Nanobody mutations at the helical face of an anti-sigma factor antagonist

A serine at the start of a helix offered both its hydroxyl and its backbone for hydrogen bonding, at the edge of a largely hydrophobic site. The target was an anti-sigma factor antagonist from a Planctomycetota bacterium, and the binder was a 122-residue nanobody. All structures were computer models, and all effects on binding were predicted from them rather than measured.

Target sequence: MRKFELKTQIVQKTLCARLSSDVDSGNAVILRSELAKAIQNGPPVVLLDLADVRKMDSAGIAVLVEMHDRLKQEGRQMGLINTPETVRGLLELLGVFEIYADMETGLKATKKLQANWQRLHDPTKPVE

Starting nanobody: QVQLQESGGGLVQAGGSLRLSCAASGNIAIIVGAGWYRQAPGKEREFVASINYAGSTKYADSVKGRFTISRDNAKNTVYLQMNSLKPEDTAVYYCAVVVLLNGSDIVPKDYWGQGTQVTVSS

Predicted structure:
Amino acid sequence: MRKFELKTQIVQKTLCARLSSDVDSGNAVILRSELAKAIQNGPPVVLLDLADVRKMDSAGIAVLVEMHDRLKQEGRQMGLINTPETVRGLLELLGVFEIYADMETGLKATKKLQANWQRLHDPTKPVE
Amino acid sequence: QVQLQESGGGLVQAGGSLRLSCAASGNIAIIVGAGWYRQAPGKEREFVASINYAGSTKYADSVKGRFTISRDNAKNTVYLQMNSLKPEDTAVYYCAVVVLLNGSDIVPKDYWGQGTQVTVSS
Repeated sequence: MRKFELKTQIVQKTLCARLSSDVDSGNAVILRSELAKAIQNGPPVVLLDLADVRKMDSAGIAVLVEMHDRLKQEGRQMGLINTPETVRGLLELLGVFEIYADMETGLKATKKLQANWQRLHDPTKPVE
Repeated sequence: QVQLQESGGGLVQAGGSLRLSCAASGNIAIIVGAGWYRQAPGKEREFVASINYAGSTKYADSVKGRFTISRDNAKNTVYLQMNSLKPEDTAVYYCAVVVLLNGSDIVPKDYWGQGTQVTVSS
């Protein structure tokens, strides 16, 4: 079994986080802990890269939904890239995630949100 | 598996209000979506309202502006607030939920309540 790992980087003021393996009840607690840590005090947009994920069980889905709910409460967004077909239908049915084909598309689609978020959270500028 | 407990139905005069509740319990990871349907005697079951996990709602034209669906995810409960009730709203109201169960199977399953009678007198 491959060990779970969350690989993160900042690209164009966006947190890009890649899951290194499938997610099940055996490693969902680790995913939750690592993802919660990565999004704390981070950029307004998180793109979660699922290219290495072939399947995800209900525990993994629940973690993603929880993290989305946290981000939403802060006016932030979670998008998904490279979503495997095995989970895509369920994720679309939930209706909370923006799903993009790849990182380039996701970064392009979220540029406006990133600029608007930075303006609203700049203490030197008036809120409009 | 999953049990639904509906409540809040009854007899009410036209113009009145009722609040239906649907509490779900059991082996639930996520309530993906929920809705209310109704069936009047001699008629087919019809859609009333739905709400997805994100909170997005849909309503039948016949109830728009009078009915409001909501959900409380902490309580696994779905509500239907029915205002300005009319005699034509008389029906058995059914709660339906789409549930992701705990486990490796991530295909959502549908569950239906047994129904609660709403009667609106003129």

Numbering ran sequentially along each chain, without an antibody scheme. Initially, Ile30 and Val32 of the binder's CDR1 loop covered target Ile61, Val65, Leu93 and Leu94, while Tyr53 of CDR2 hydrogen-bonded to target Asp69. CDR3 met the target's serine, Ser58, through Gly103, and laid Leu100, Ile106 and Pro108 on the adjoining surface. Each trial mutated the best binder so far, termed the working design, and was compared with it.

1. With p.Ile30Met and p.Ser104Gly, the binder was predicted to hold the target far less firmly. Binder Ile30 had rested on target Ile61 and Val65, whereas Ser104 had only grazed target Asp57. Flexible methionine may have fitted the helix less well than branched isoleucine, but no reliable pose emerged to show this.

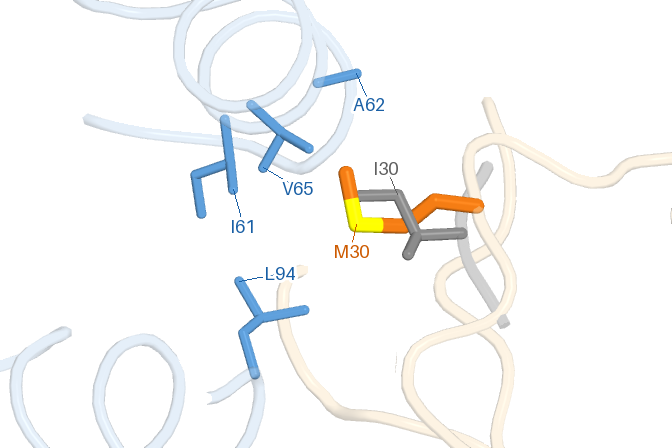
The p.Ile30Met mutation, with the old side chain gray, the new one orange, and target Ile61, Ala62, Val65 and Leu94 blue. Throughout, dashed lines are the polar contacts of just the one model drawn; only those that persist from model to model count as bonds in the text.

2. The model indicated that p.Ala29Pro, p.Ala54Ser, p.Gly103Glu and p.Ser104Tyr greatly weakened the interface. The variant could not be placed with confidence. Binder Gly103 had hydrogen-bonded through its backbone to target Ser58, and larger residues might have distorted that turn. Serine also brought polarity to where binder Ala54 had met target Val96.

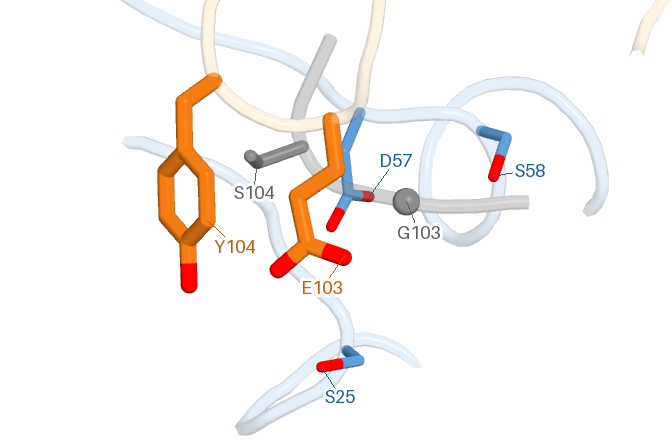
Binder p.Gly103Glu and p.Ser104Tyr beside target Ser25, Asp57 and Ser58.

3. A variant carrying p.Ala54Gly, p.Asn102Ile, p.Val107Thr and p.Asp110Glu was predicted to bind about as strongly as the working design, and was not kept. Binder Gly54 and Asn52 gained hydrogen bonds to the backbone of target Leu94 and Leu93, respectively, and CDR1 packed more broadly. These gains were perhaps offset as binder Gly103 lost its bonds to target Ser58 and Pro108 loosened from target Leu90.

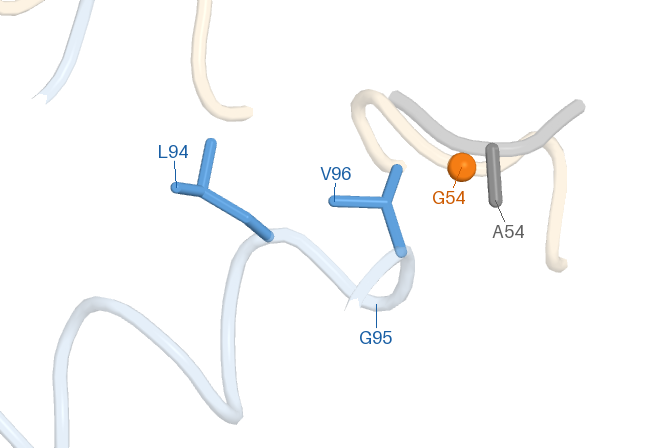
Binder p.Ala54Gly beside target Leu94, Gly95 and Val96.

4. With p.Asn52Asp, p.Tyr53Leu, p.Leu100Thr and p.Gly103Lys, the binder's computed hold was much weaker. Its position became uncertain, leaving several possible causes. Leucine could not reproduce the hydrogen bond from binder Tyr53 to target Asp69, and threonine offered less hydrophobic surface than Leu100 had presented to target Ile61 and Leu90.

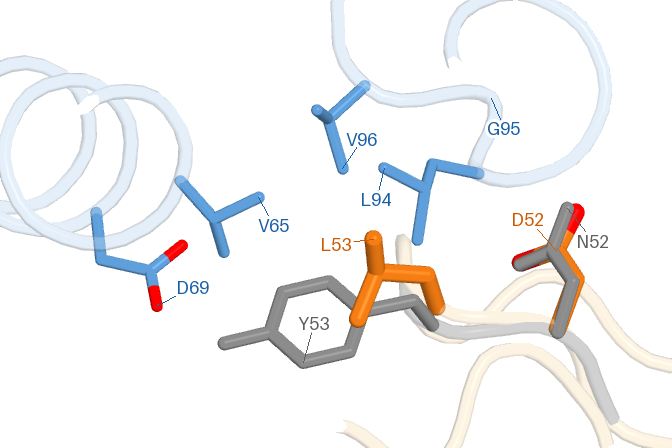
Binder p.Tyr53Leu and p.Asn52Asp, overlaid on the earlier pose, near target Val65, Asp69 and Leu94.

5. According to the model, p.Tyr53Asn and p.Ile106Leu severely weakened the interface. No dependable complex was obtained. Asparagine was probably too small to replace the binder's aromatic ring against target Val65, Leu94 and Val96, although altered branching at binder position 106, beside target Asp57 and Val87, could also have contributed.

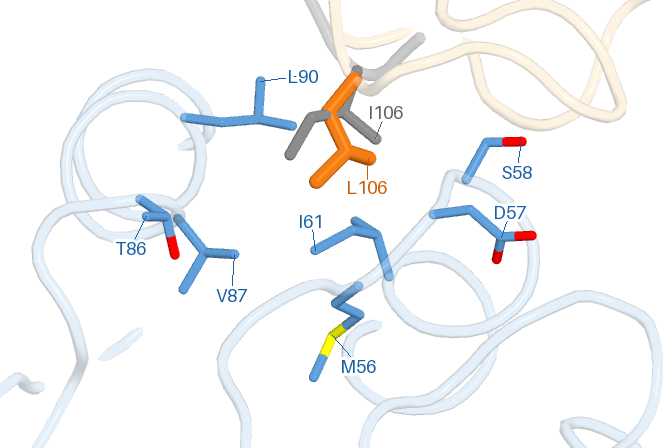
Binder p.Ile106Leu among target Met56, Asp57, Val87 and Leu90.

6. Evaluation of p.Ile30Val and p.Leu101Val predicted weaker binding than for the working design. Binder Leu101 had merely brushed target Ser58, so shortening Ile30, which lay against target Ile61 and Val65, seemed the likelier cause. The new contacts could not be established.

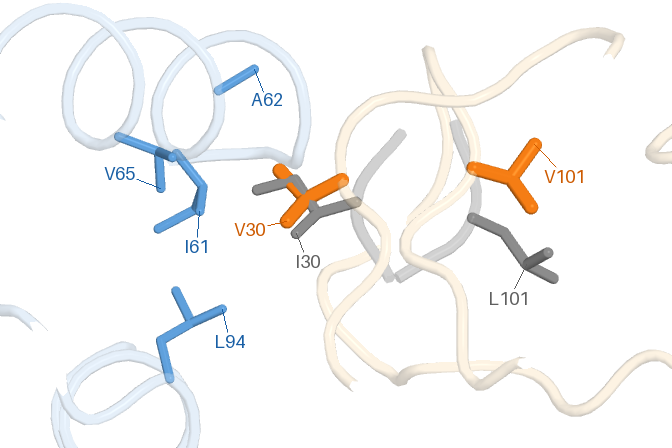
Binder p.Ile30Val and p.Leu101Val, with target Ile61, Ala62, Val65 and Leu94.

7. With p.Ile30Met and p.Pro108Phe, the binder was expected to grip the target far less firmly. It had no convincing pose. A second loss involving methionine cast suspicion on that mutation, but replacing binder Pro108, which had leaned on target Leu90, also added bulk and removed a backbone restraint.

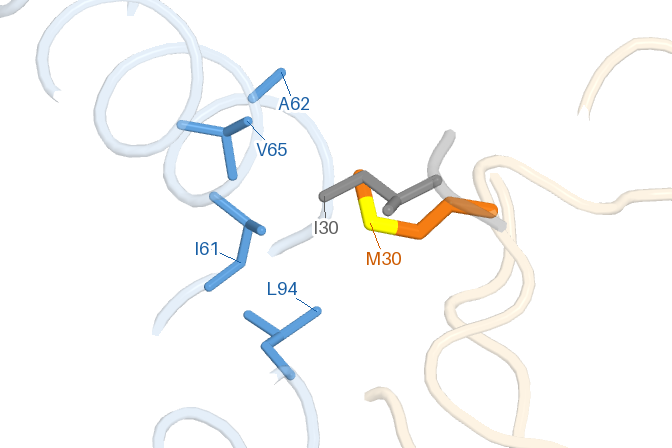
Binder p.Ile30Met facing target Ile61, Ala62, Val65 and Leu94.

8. The model indicated that p.Ala29Glu, p.Asn102Ile, p.Ser104Gly and p.Val107Thr strengthened the interface, and all four entered the working design. Binder Glu29 lay along target Ser58 and Ala62, where alanine had scarcely reached. Binder Gly104 took over the hydrogen bonds to target Ser58 from Gly103, plausibly because glycine let the turn rearrange. Binder Ile30 and Val32 gained packing on target Ala62 and Leu90, respectively, and Ala54 bonded to the backbone of target Leu94, while binder Pro108 loosened. Ile102 and Thr107 made little or no target contact, but no mutation could be credited alone.

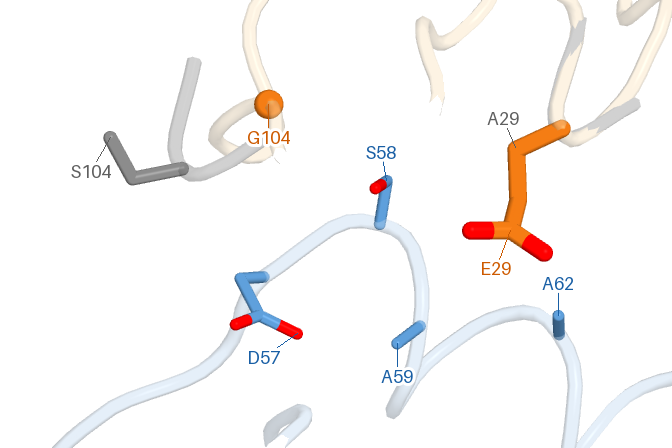
Binder p.Ala29Glu and p.Ser104Gly beside target Asp57, Ser58, Ala59 and Ala62.

9. A variant combining p.Leu100Phe, p.Leu101Ile, p.Ile102Met and p.Gly104Ala was predicted to bind much more weakly than the new working design. Its placement was unresolved. The backbones of binder Leu101 and Gly104 had both bonded to target Ser58, an arrangement that an added methyl group or a neighbouring phenyl ring might have strained.

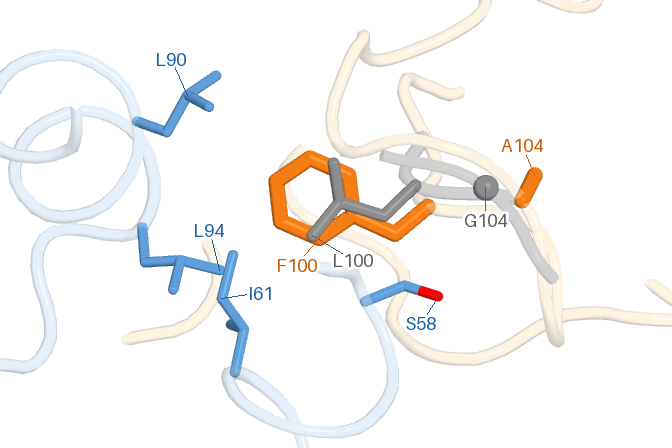
Binder p.Leu100Phe and p.Gly104Ala near target Ser58, Ile61, Leu90 and Leu94.

10. With p.Ile30Thr, p.Tyr53Phe, p.Leu100Tyr and p.Leu101Ile, the modelled binder held the target far less firmly. Although no trustworthy structure resulted, the chemistry suggested misplaced hydroxyls. Phenylalanine lacked the one suited to target Asp69, while threonine and tyrosine introduced others where the binder had covered hydrophobic target Ile61.

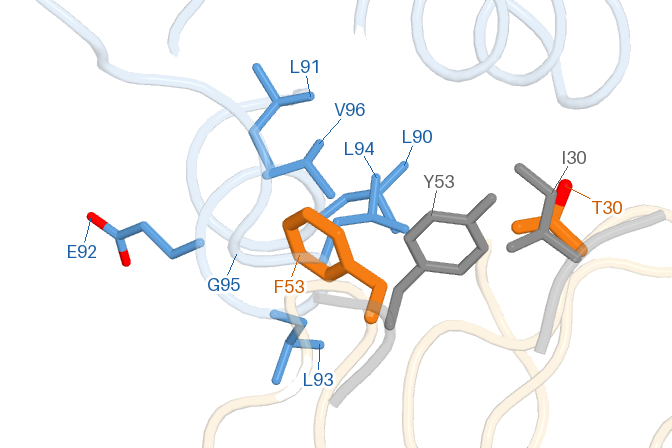
Binder p.Tyr53Phe and p.Ile30Thr, overlaid on the earlier pose, with target Leu90 through Val96.

11. In the model, p.Glu29Asn, p.Ile30Tyr, p.Asp105Gly and p.Pro108Leu sharply weakened the interface. The binding geometry was left in doubt. Binder Asp105 and Pro108 had been marginal contacts, whereas Glu29 and Ile30 had lined the target helix from Ser58 to Val65, where tyrosine may have been too large.

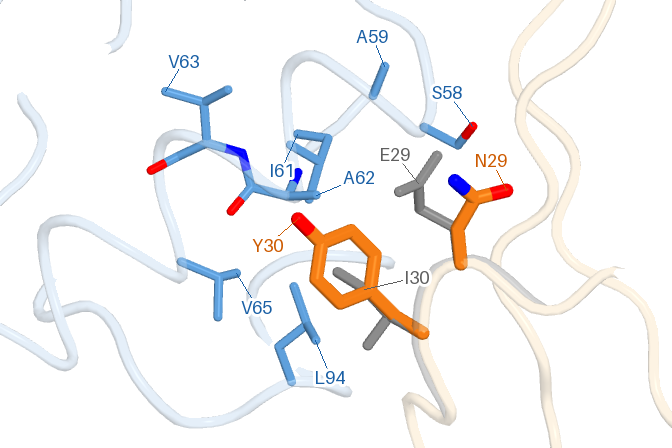
Binder p.Ile30Tyr and p.Glu29Asn, overlaid on the earlier pose, beside target Ser58, Ile61, Ala62 and Val65.

12. Evaluation of p.Asp105Ser and p.Ile106Asn predicted far weaker binding than for the working design. Binder Asp105 had only skimmed the surface, but Ile106 had nestled among target Met56, Asp57, Thr86, Val87 and Leu90. Burying an amide in that mostly nonpolar hollow was probably costly, though the variant gave no reliable structure.

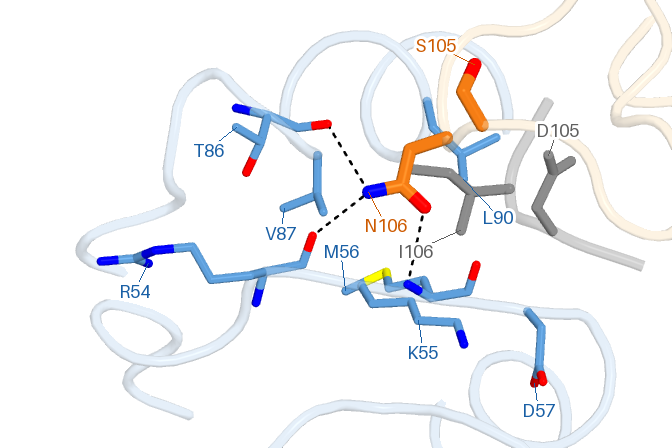
Binder p.Ile106Asn and p.Asp105Ser near target Met56, Asp57, Thr86, Val87 and Leu90.

13. With p.Ile30Leu, p.Tyr53Met, p.Leu101Tyr and p.Ile106Asn, the binder's predicted hold was much looser. Contacts in all three loops were altered, and no clear pose remained. The result agreed with a hydrophobic preference at binder position 106, but losing the Tyr53 bond to target Asp69 was equally plausible as a cause.

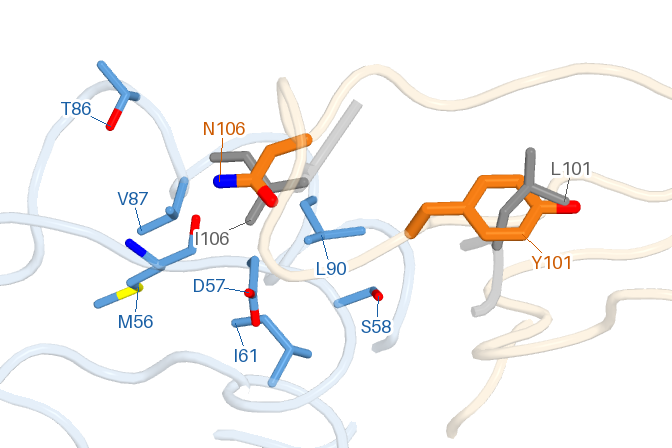
Binder p.Ile106Asn and p.Leu101Tyr, overlaid on the earlier pose, near target Met56, Ser58, Val87 and Leu90.

14. The model indicated that p.Leu100Ala and p.Gly103Glu greatly weakened the interface. The new contacts were indeterminate, but alanine presumably could not span target Ser58, Ile61 and Leu90 as leucine had. Binder Gly103, by then hardly touching the target, might still have lent the turn necessary flexibility.

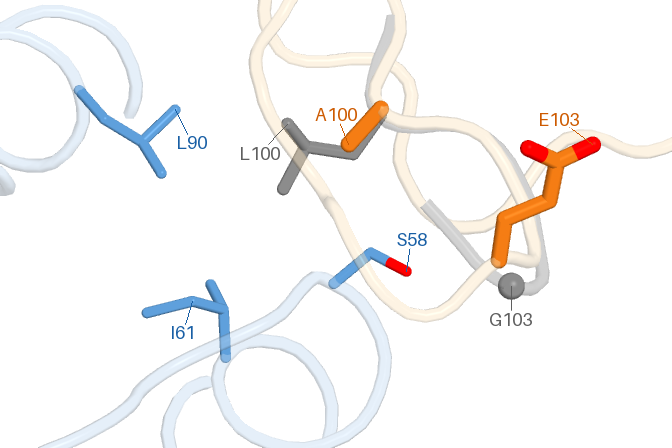
Binder p.Leu100Ala and p.Gly103Glu, overlaid on the earlier pose, with target Ser58, Ile61 and Leu90.

15. A variant bearing p.Tyr53Arg and p.Leu100Pro was computed to bind far more weakly than the working design. Arginine could in principle have paired with target Asp69, but no credible pose supported this. It probably replaced the ring poorly against target Val65, Leu94 and Val96, while proline may have bent CDR3.

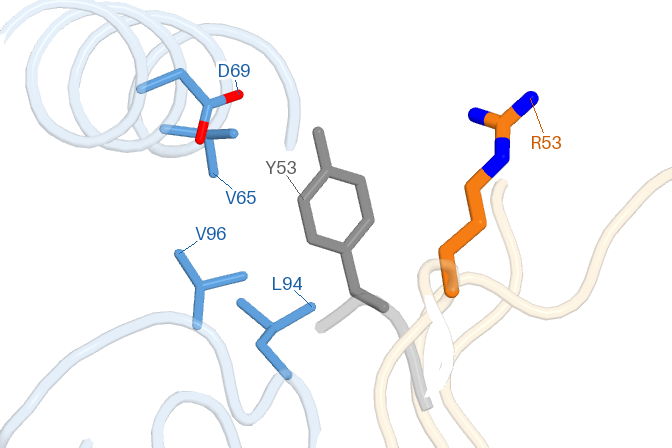
Binder p.Tyr53Arg among target Val65, Asp69, Leu94 and Val96.

16. With p.Ala54Gly and p.Ser56Asn, the binder was predicted to hold the target more firmly, and both mutations were kept. Binder Gly54 gave up packing on target Gly95 and Val96 but retained the backbone bond to Leu94. Binder Asn52 now bonded to the backbone of target Leu93 and rested against Leu94, while binder Asn56 lightly touched target Gly95, where serine had made no steady contact. Removing the methyl group may have let CDR2 settle closer, since the Asn52 bond also appeared in trial 3. That trial brought no net gain, however, and neither isolated the glycine.

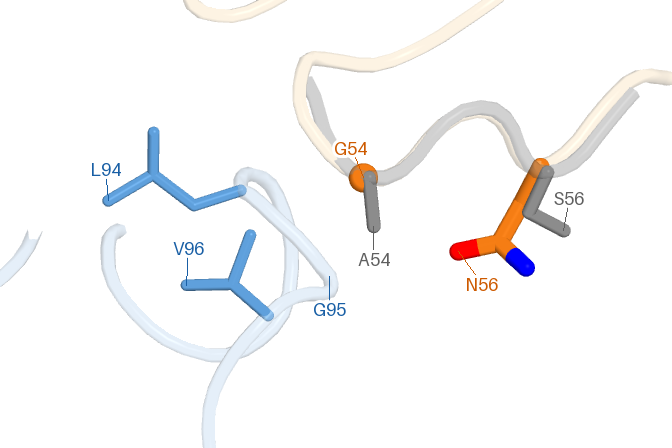
Binder p.Ala54Gly and p.Ser56Asn beside target Leu94, Gly95 and Val96.

17. According to the model, p.Glu29Pro and p.Asn56Arg severely weakened the interface. The binder could no longer be positioned reliably. Proline may have constrained CDR1 and sacrificed glutamate's packing on target Ser58 and Ala62, or arginine may have crowded the target loop at Gly95.

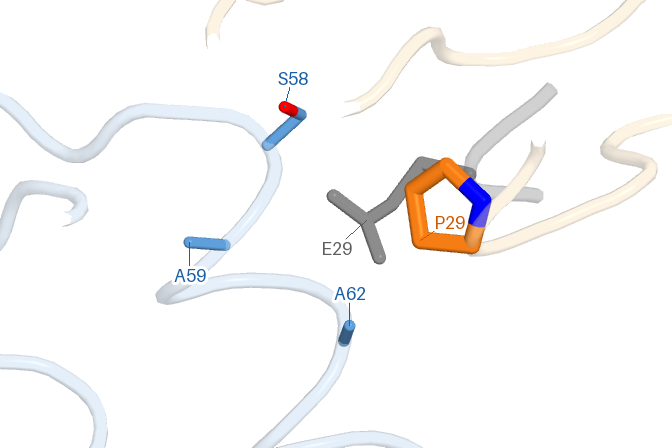
Binder p.Glu29Pro beside target Ser58, Ala59 and Ala62.

The best design was therefore that of trial 16, carrying p.Ala29Glu, p.Ala54Gly, p.Ser56Asn, p.Asn102Ile, p.Ser104Gly and p.Val107Thr. Its interface was modelled with confidence, and its predicted binding was far better than that of the starting nanobody.

Final nanobody: QVQLQESGGGLVQAGGSLRLSCAASGNIEIIVGAGWYRQAPGKEREFVASINYGGNTKYADSVKGRFTISRDNAKNTVYLQMNSLKPEDTAVYYCAVVVLLIGGDITPKDYWGQGTQVTVSS

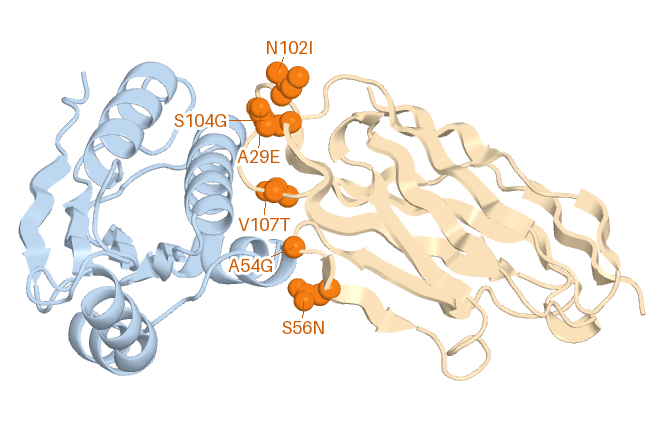
The final complex, with the target pale blue, the binder pale orange, and side chains differing from the start as orange spheres.

Overall, the predictions favored a binder with medium-sized aliphatic side chains on the target's hydrophobic face: Ile30 on target Val65, Val32 on target Leu90, Leu93 and Leu94, Leu100 between target Ile61 and Leu90, and Ile106 against target Met56, Val87 and Leu90. At binder position 53 they favored tyrosine, which combined a packing ring with a hydroxyl for target Asp69. At the edges they favored backbone hydrogen bonds, from Leu101 and Gly104 to target Ser58 and from Gly54 to target Leu94, supported by binder Asn52 and Glu29. Variants that replaced binder positions 30, 53, 100 or 106, even conservatively, or put proline at 29 or a charge at 103, were all disfavored. Because mutations always came in groups, each of these preferences remained an inference.